Side-chain changes in a minibinder against a putative pterin-4-alpha-carbinolamine dehydratase

The target is a putative pterin-4-alpha-carbinolamine dehydratase from Actinocatenispora, possibly a single domain of the protein.

Target sequence: MGTLLSAQQVADGLRALPAWHGDTTEITRSYTAPDFLSGIRAVDAVADAAEAAGHHPDIDIRWTTITFTLVTHASGGVTEADLRLAATIDELLGTSA

The site is mostly helical, with alanines and leucines lying among charged side chains. The binder, an 88-residue miniprotein, meets it with helix 1 and strand 5.

Starting binder sequence: MEIIMEGEIPPEVDRRIRRLLETAIPFWAVLNPPADEADFTARVRRREAPGLPEGVAEYEAVATDGENRHVYVLTFDGSTLLEFRREN

Predicted starting complex, target first:
Amino acid sequence: MGTLLSAQQVADGLRALPAWHGDTTEITRSYTAPDFLSGIRAVDAVADAAEAAGHHPDIDIRWTTITFTLVTHASGGVTEADLRLAATIDELLGTSA
Amino acid sequence: MEIIMEGEIPPEVDRRIRRLLETAIPFWAVLNPPADEADFTARVRRREAPGLPEGVAEYEAVATDGENRHVYVLTFDGSTLLEFRREN
Repeated sequence: MGTLLSAQQVADGLRALPAWHGDTTEITRSYTAPDFLSGIRAVDAVADAAEAAGHHPDIDIRWTTITFTLVTHASGGVTEADLRLAATIDELLGTSA
Repeated sequence: MEIIMEGEIPPEVDRRIRRLLETAIPFWAVLNPPADEADFTARVRRREAPGLPEGVAEYEAVATDGENRHVYVLTFDGSTLLEFRREN
């Protein structure tokens, strides 16, 4: 069960995740790939990690810009699972914003 | 890419590690140094990691193409991925 994080806990978590922004309602990162197919490969890598983690982002693809949004809907807000998956996405994509 | 599992790794963890490495390593090769030769071999083993919670296991994947060496750490709770990070 994912425990909702406080505003301070989310702010603290986001300090370690400089590419991510948000609050207790959701956290979001945008990523711009060098070309369309690289963006699709990025989505595939994130999807495999999400499936292995049992936790999935919302993914919005607009040409080469991909936006990942994390929230634990069953809990009604951001949980540690969201922060963990955000960290994994950063390892997959790199941290430069 | 060839993935070699060293030692005993639970089958579902094995499958998930293989899938992850097969999509992640080629992606990293495209984004980071211009390495068109993305013919990596990865060797995966369970790490000794005292102090982990019960049921949690840590795995090391060392990927190389003969010139570059990348080390990844994957942490599972049973068959559920908790962490996937690059160590260097």

All structures and effects on binding described here are computed, not measured. Each candidate is made from the running best, initially the starting binder, and compared with it. Residues belong to the binder unless assigned to the target.

1. Problem: What does Leu81Tyr/Phe84Tyr, on strand 5, do to predicted binding? Solution: The candidate comes out far behind in the prediction. Leu81 originally rests against target Ala49, Ala52 and Ala53, and Phe84 against target Thr88 and Leu92. With the tyrosines, the binder cannot be placed reliably. Added bulk and hydroxyls may suit this largely nonpolar surface poorly, though the two effects are not separated here.

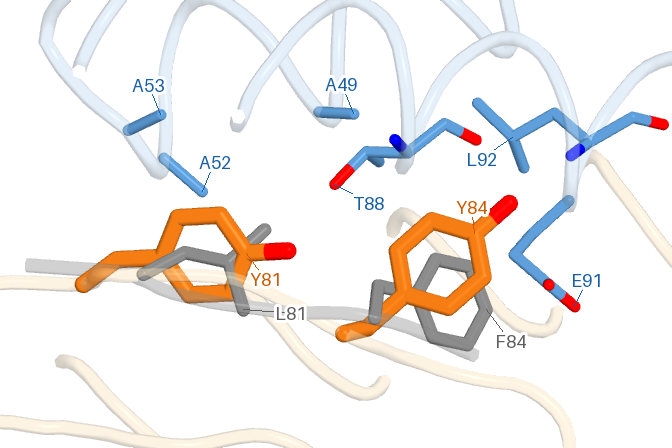
Leu81Tyr/Phe84Tyr laid onto the earlier pose, with old side chains gray, new ones orange, and target residues including Ala52, Thr88 and Leu92 blue. Throughout, dashed lines are the polar contacts of just the one model drawn; only those that persist from model to model count as bonds in the text.

2. Problem: How does Phe84Asn fare on its own? Solution: It is predicted to be strongly deleterious. The ring that covers target Thr88 and Leu92 gives way to a short polar amide, and no dependable binding arrangement emerges. The likely cost is lost hydrophobic packing.

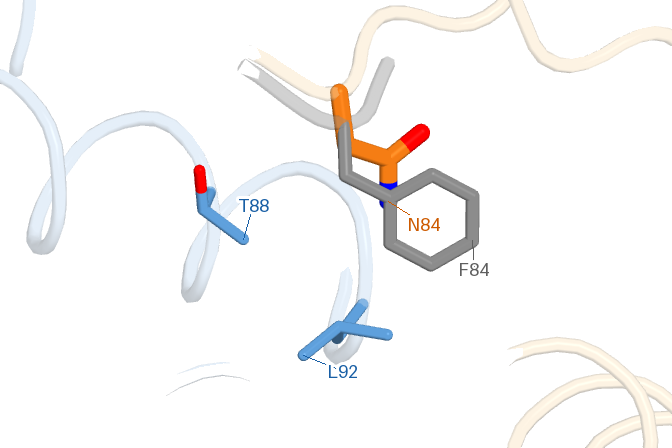
Phe84Asn laid onto the earlier pose, beside target Thr88 and Leu92.

3. Problem: What follows from Arg19Tyr/Phe27Tyr in helix 1? Solution: The pair underperforms badly in silico. Beforehand, Arg19 forms a salt bridge with target Asp48, while Phe27 lies against target Arg41, Ala42 and Leu93. Afterwards the binder's position is uncertain. Losing the charge pair, burying a hydroxyl, or both could be responsible.

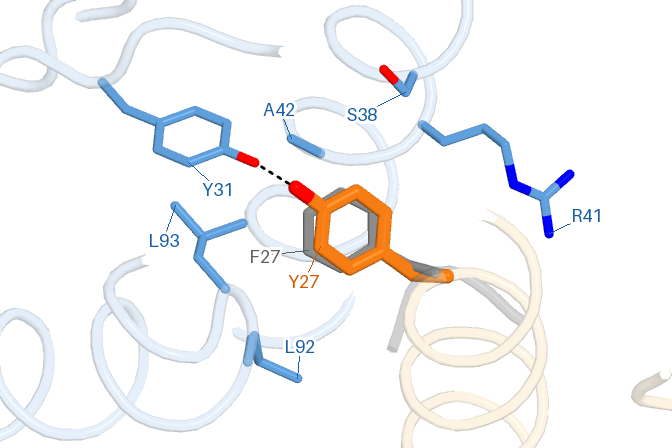
Phe27Tyr with target residues including Arg41, Ala42 and Leu93.

4. Problem: Does Thr64Asp, on strand 3, alter the prediction? Solution: It comes out ahead and becomes the running best. Neither threonine nor aspartate keeps up any contact with the target. Elsewhere, Phe84 gains contact with target Glu91 and Leu20 loses contact with target Asp48. These shifts do not explain the gain.

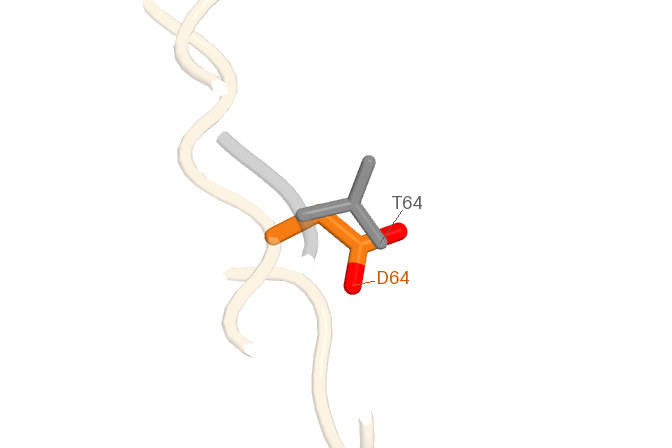
Thr64Asp, with no target residue near enough to be drawn.

5. Problem: How does Leu20Tyr/Trp28Arg, in helix 1, compare? Solution: This is a much poorer predicted binder. In the running best, Leu20 touches target Ala49, and Trp28 leans on target Leu92 and hydrogen-bonds to its backbone. The candidate has no trustworthy placement. Tyrosine may crowd the interface, and arginine may be a poor substitute for the broad indole ring.

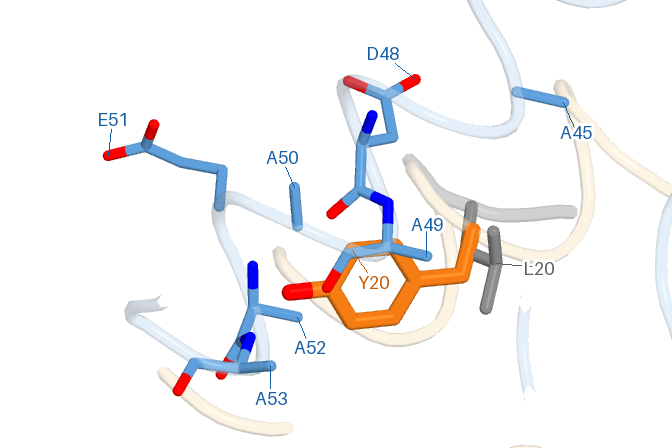
Leu20Tyr laid onto the earlier pose, near target Ala45, Asp48, Ala49 and Ala52.

6. Problem: What is the effect of Thr23Ser in helix 1? Solution: The modelled interface improves, and the change joins Thr64Asp in the running best. Serine keeps threonine's hydrogen bond to target Asp48 and its contacts with target Asp44 and Ala45. Packing against target Asp48 passes from position 23 to Leu20. Removing a methyl group may let the helix settle more comfortably while preserving the hydroxyl.

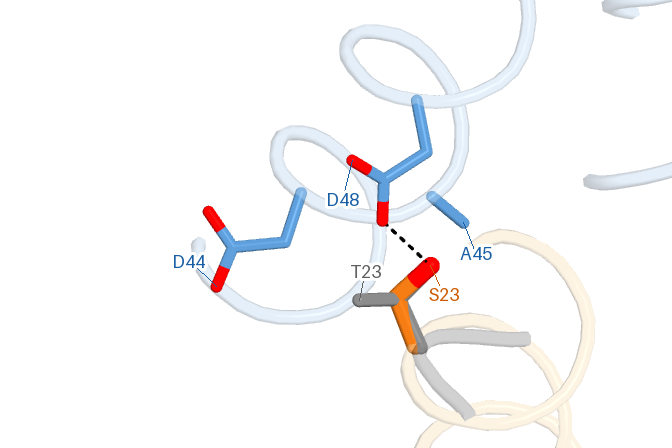
Thr23Ser beside target Asp44, Ala45 and Asp48.

7. Problem: Where does Phe84Gln, on strand 5, leave the design? Solution: It falls far behind in the prediction. Phe84 spans target Thr88, Glu91 and Leu92, whereas the glutamine candidate cannot be positioned with any certainty. Glutamine reaches farther than asparagine, so length alone apparently cannot replace a flat nonpolar ring.

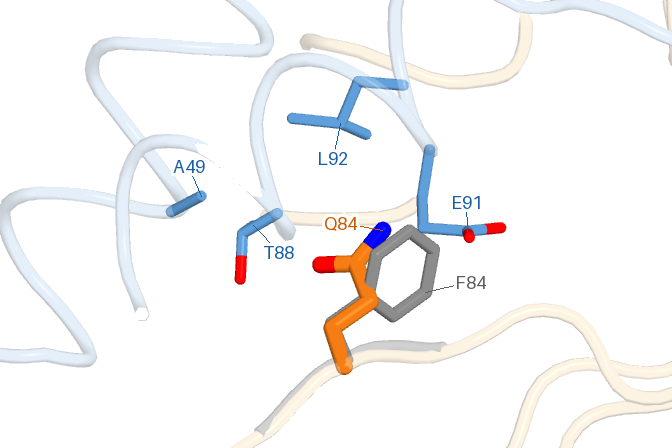
Phe84Gln laid onto the earlier pose, with target Ala49, Thr88, Glu91 and Leu92.

8. Problem: What happens with Arg19Asn/Leu81Phe, which alters both helix 1 and strand 5? Solution: The combination is predicted to be highly deleterious. Asparagine cannot make the salt bridge to target Asp48 seen in the starting binder, and phenylalanine is bulkier than the leucine lying against target Ala52 and Ala53. The new contacts are unreliable, and neither change can be singled out.

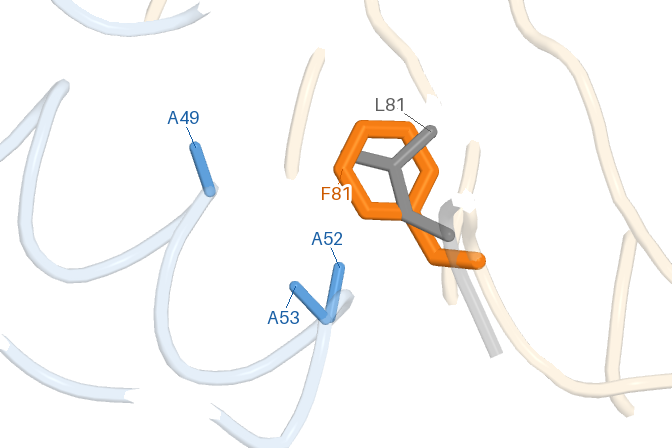
Leu81Phe beside target Ala49, Ala52 and Ala53.

9. Problem: How does Leu31Lys/Ser79Ala, in helix 1 and a loop respectively, perform? Solution: The modelled interface deteriorates sharply. Leu31's contact with target Pro34 is replaced by a lysine hydrogen bond to the backbone of target Leu93, while position 79 only grazes target Ala52 in either form. Arg85 gains contact with target Glu91, but Ser23 parts from target Asp44 and Val30 from target Ser38. Lost nonpolar packing is a plausible cause, although the lysine is not tested alone.

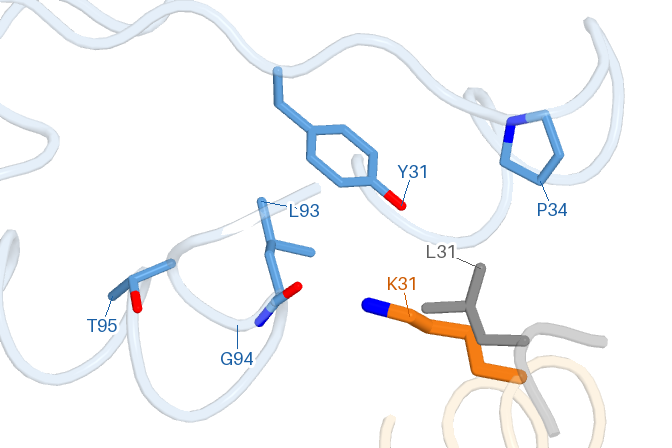
Leu31Lys with target residues including Tyr31, Pro34 and Leu93.

10. Problem: What does Phe27Gln do in helix 1? Solution: It underperforms by a wide margin in silico. Phenylalanine nestles among target Tyr31, Arg41, Ala42 and Leu93, which glutamine merely brushes. Trp28 also loses its hydrogen bond to target Leu92, and Leu20 and Ser23 lose some packing. Position 27 seems to need a hydrophobic side chain to seat the helix.

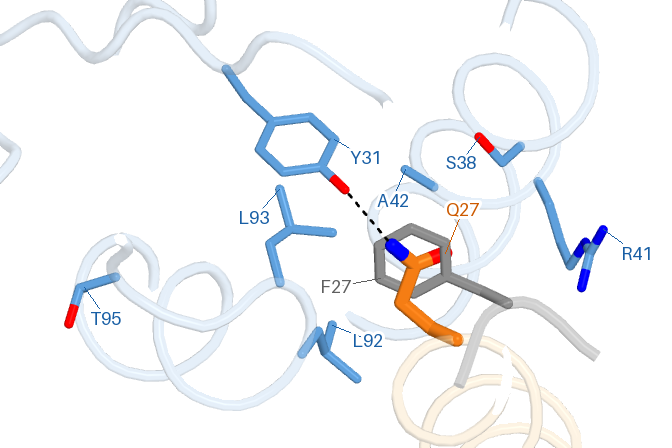
Phe27Gln among target residues including Tyr31, Arg41, Ala42 and Leu93.

11. Problem: What is predicted for Phe84Tyr by itself? Solution: The candidate is a far poorer predicted binder. Tyrosine still meets target Thr88 and Leu92 but loses target Glu91, which Arg85 now touches. Leu20 separates from target Leu92, and Ser23 from target Ala45. Since only a hydroxyl is added, this spot appears intolerant of extra polarity or length.

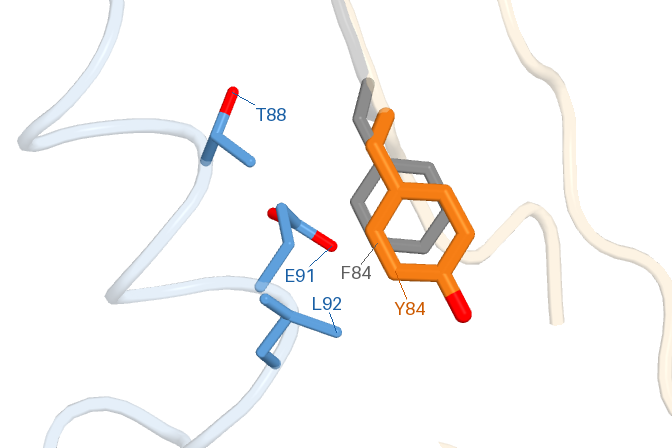
Phe84Tyr beside target Thr88, Glu91 and Leu92.

12. Problem: How does Pro26Lys/Phe27Leu, in helix 1, fare? Solution: It outperforms the running best in silico, and both changes are carried forward. Proline hardly reaches target Arg41, whereas lysine lies against it despite their like charges. Leu27 retains target Arg41 and Ala42 but gives up target Tyr31 and Leu93. Arg85 gains target Glu91, while Ser23 loses target Asp44 and Trp28 its hydrogen bond to target Leu92. Replacing proline may relieve helix strain while leucine keeps position 27 nonpolar, but the credit cannot be divided.

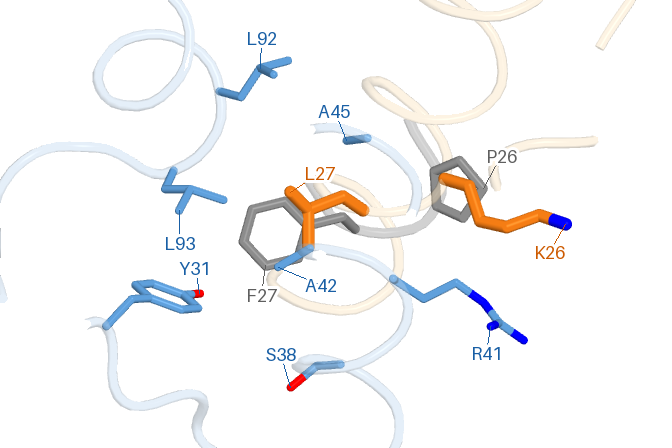
Pro26Lys/Phe27Leu with target residues including Tyr31, Arg41, Ala42 and Leu93.

13. Problem: What comes of Leu81Phe alone on strand 5? Solution: It comes out behind in the prediction. The backbone hydrogen bond to target Ala52 survives, and the ring adds target Ala49 and Thr88 to leucine's contacts with target Ala52 and Ala53. However, Leu20 loses target Leu92. The larger side chain may win its contacts at the expense of neighbouring packing.

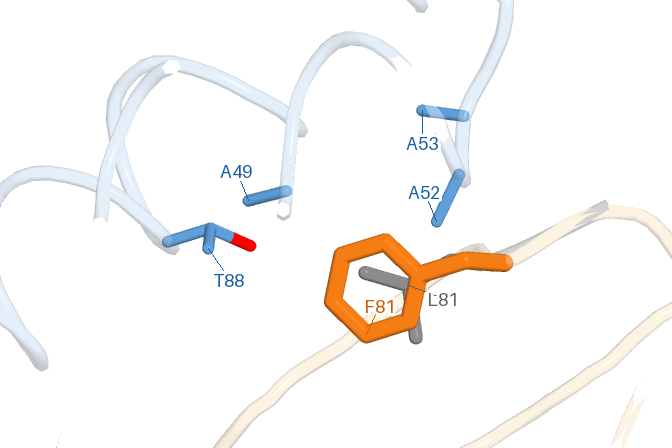
Leu81Phe with target Ala49, Ala52, Ala53 and Thr88.

14. Problem: How does the design respond to Arg16Met/Arg19Tyr in helix 1? Solution: The pair is predicted to be roughly neutral and is not kept. Methionine stays against target Ala52 but lacks arginine's hydrogen bond to that backbone. Tyr19 rests on target Asp48, which Arg19 by now only skims, and Leu81 loses target Ala53. Gains and losses may cancel. This tolerance hints that Phe27Tyr is the costlier change in candidate 3, though the backgrounds differ.

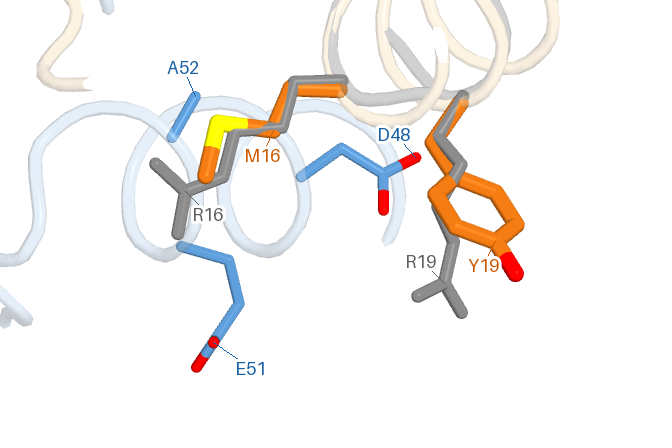
Arg16Met/Arg19Tyr beside target Asp48, Glu51 and Ala52.

15. Problem: What is the result of Thr80Ser on strand 5? Solution: The candidate comes out about level in the prediction, so the running best stands. Threonine sits against target Ala53, while serine makes only glancing contact with target Ala52 and Ala53. That methyl group's packing seems to contribute little.

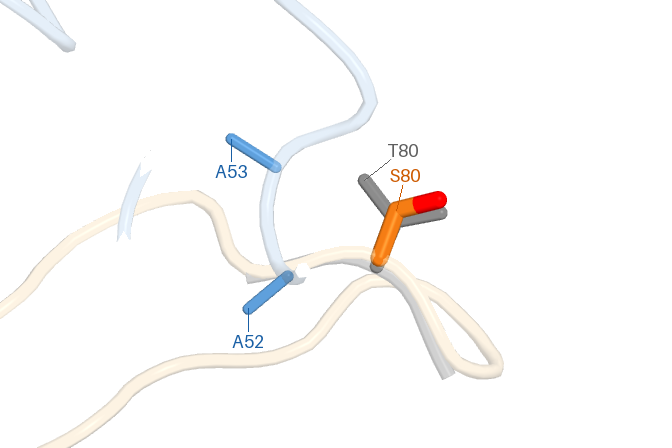
Thr80Ser beside target Ala52 and Ala53.

16. Problem: How does Leu20Tyr perform alone in helix 1? Solution: The modelled interface deteriorates greatly. Both side chains contact target Asp48, Ala49 and Leu92, so the contacts do not explain the result. A bulky ring with a polar tip may fit poorly in a space that suits leucine.

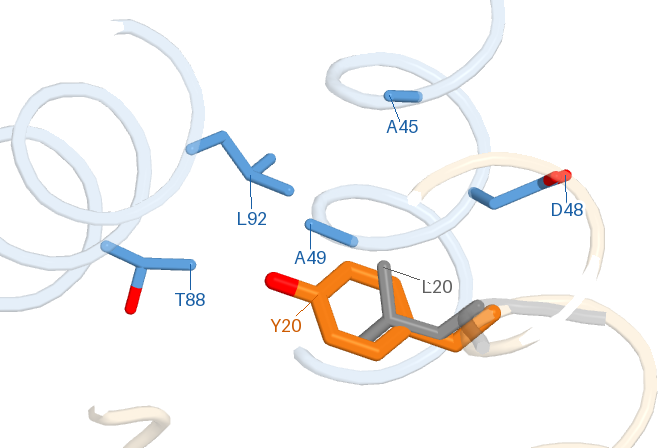
Leu20Tyr among target Ala45, Asp48, Ala49, Thr88 and Leu92.

17. Problem: What does Leu81Tyr/Phe84His do on strand 5? Solution: It yields a much poorer predicted binder. Tyr81 keeps leucine's contacts, reaches target Ala49 and Thr88, and hydrogen-bonds to the latter. His84 retains target Glu91 and Leu92 but loses target Thr88. Leu20 trades target Asp48 and Leu92 for target Ala52, and Arg85 leaves target Glu91. The new hydrogen bond apparently cannot offset the packing disturbed by the pair.

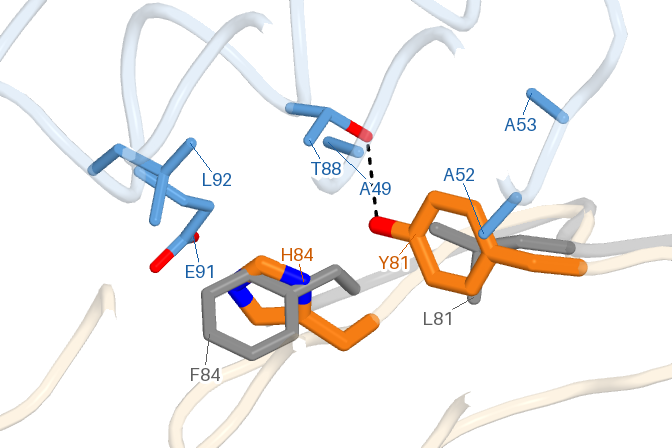
Leu81Tyr/Phe84His with target residues including Ala49, Thr88, Glu91 and Leu92.

18. Problem: How does Leu31Phe, in helix 1, compare? Solution: It is predicted to be about neutral, and leucine stays. Either side chain lies against target Pro34. Arg16 gains a hydrogen bond to the backbone of target Glu51, while Lys26 loses its packing with target Arg41. Nonpolar character may matter more here than exact shape.

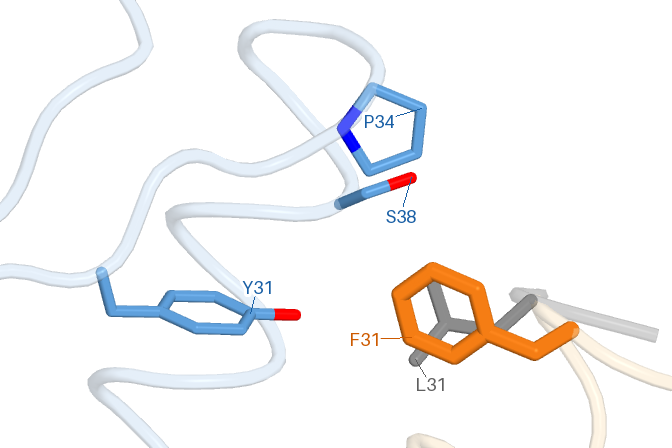
Leu31Phe beside target Tyr31, Pro34 and Ser38.

The overall best is candidate 12, which carries Thr23Ser/Pro26Lys/Phe27Leu/Thr64Asp. It is a far better predicted binder than the start, and its interface is modelled with confidence.

Final binder sequence: MEIIMEGEIPPEVDRRIRRLLESAIKLWAVLNPPADEADFTARVRRREAPGLPEGVAEYEAVADDGENRHVYVLTFDGSTLLEFRREN

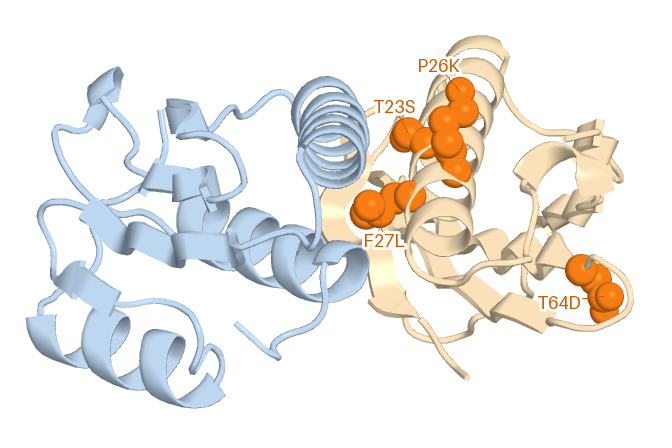
The whole final complex, with the target pale blue, the binder pale orange, and side chains that differ from the start as orange spheres.

Against this target, the predictions favor closely fitted nonpolar side chains at the centre of the interface: Leu20 against target Ala49 and Leu92, Leu81 against target Ala52 and Ala53, and Phe84 across target Thr88, Glu91 and Leu92. Strand 5 adds backbone hydrogen bonds, from Leu81 to target Ala52 and from Arg86 to target Glu91.

Along helix 1, they favor a small hydroxyl side chain at position 23 for target Asp48, and hydrophobic residues at position 27, facing target Arg41 and Ala42, and position 31, facing target Pro34. Lys26 and Leu27 are supported as a pair, and Asp64 is favored without an evident contact. Positions 16, 19 and 80 appear more permissive.

The predictions argue against aromatic bulk at positions 20 and 81, polar replacements at 27 and 84 (even tyrosine for Phe84), and probably lysine at 31. An extra contact or hydrogen bond is not enough to recommend a change that disturbs this packing.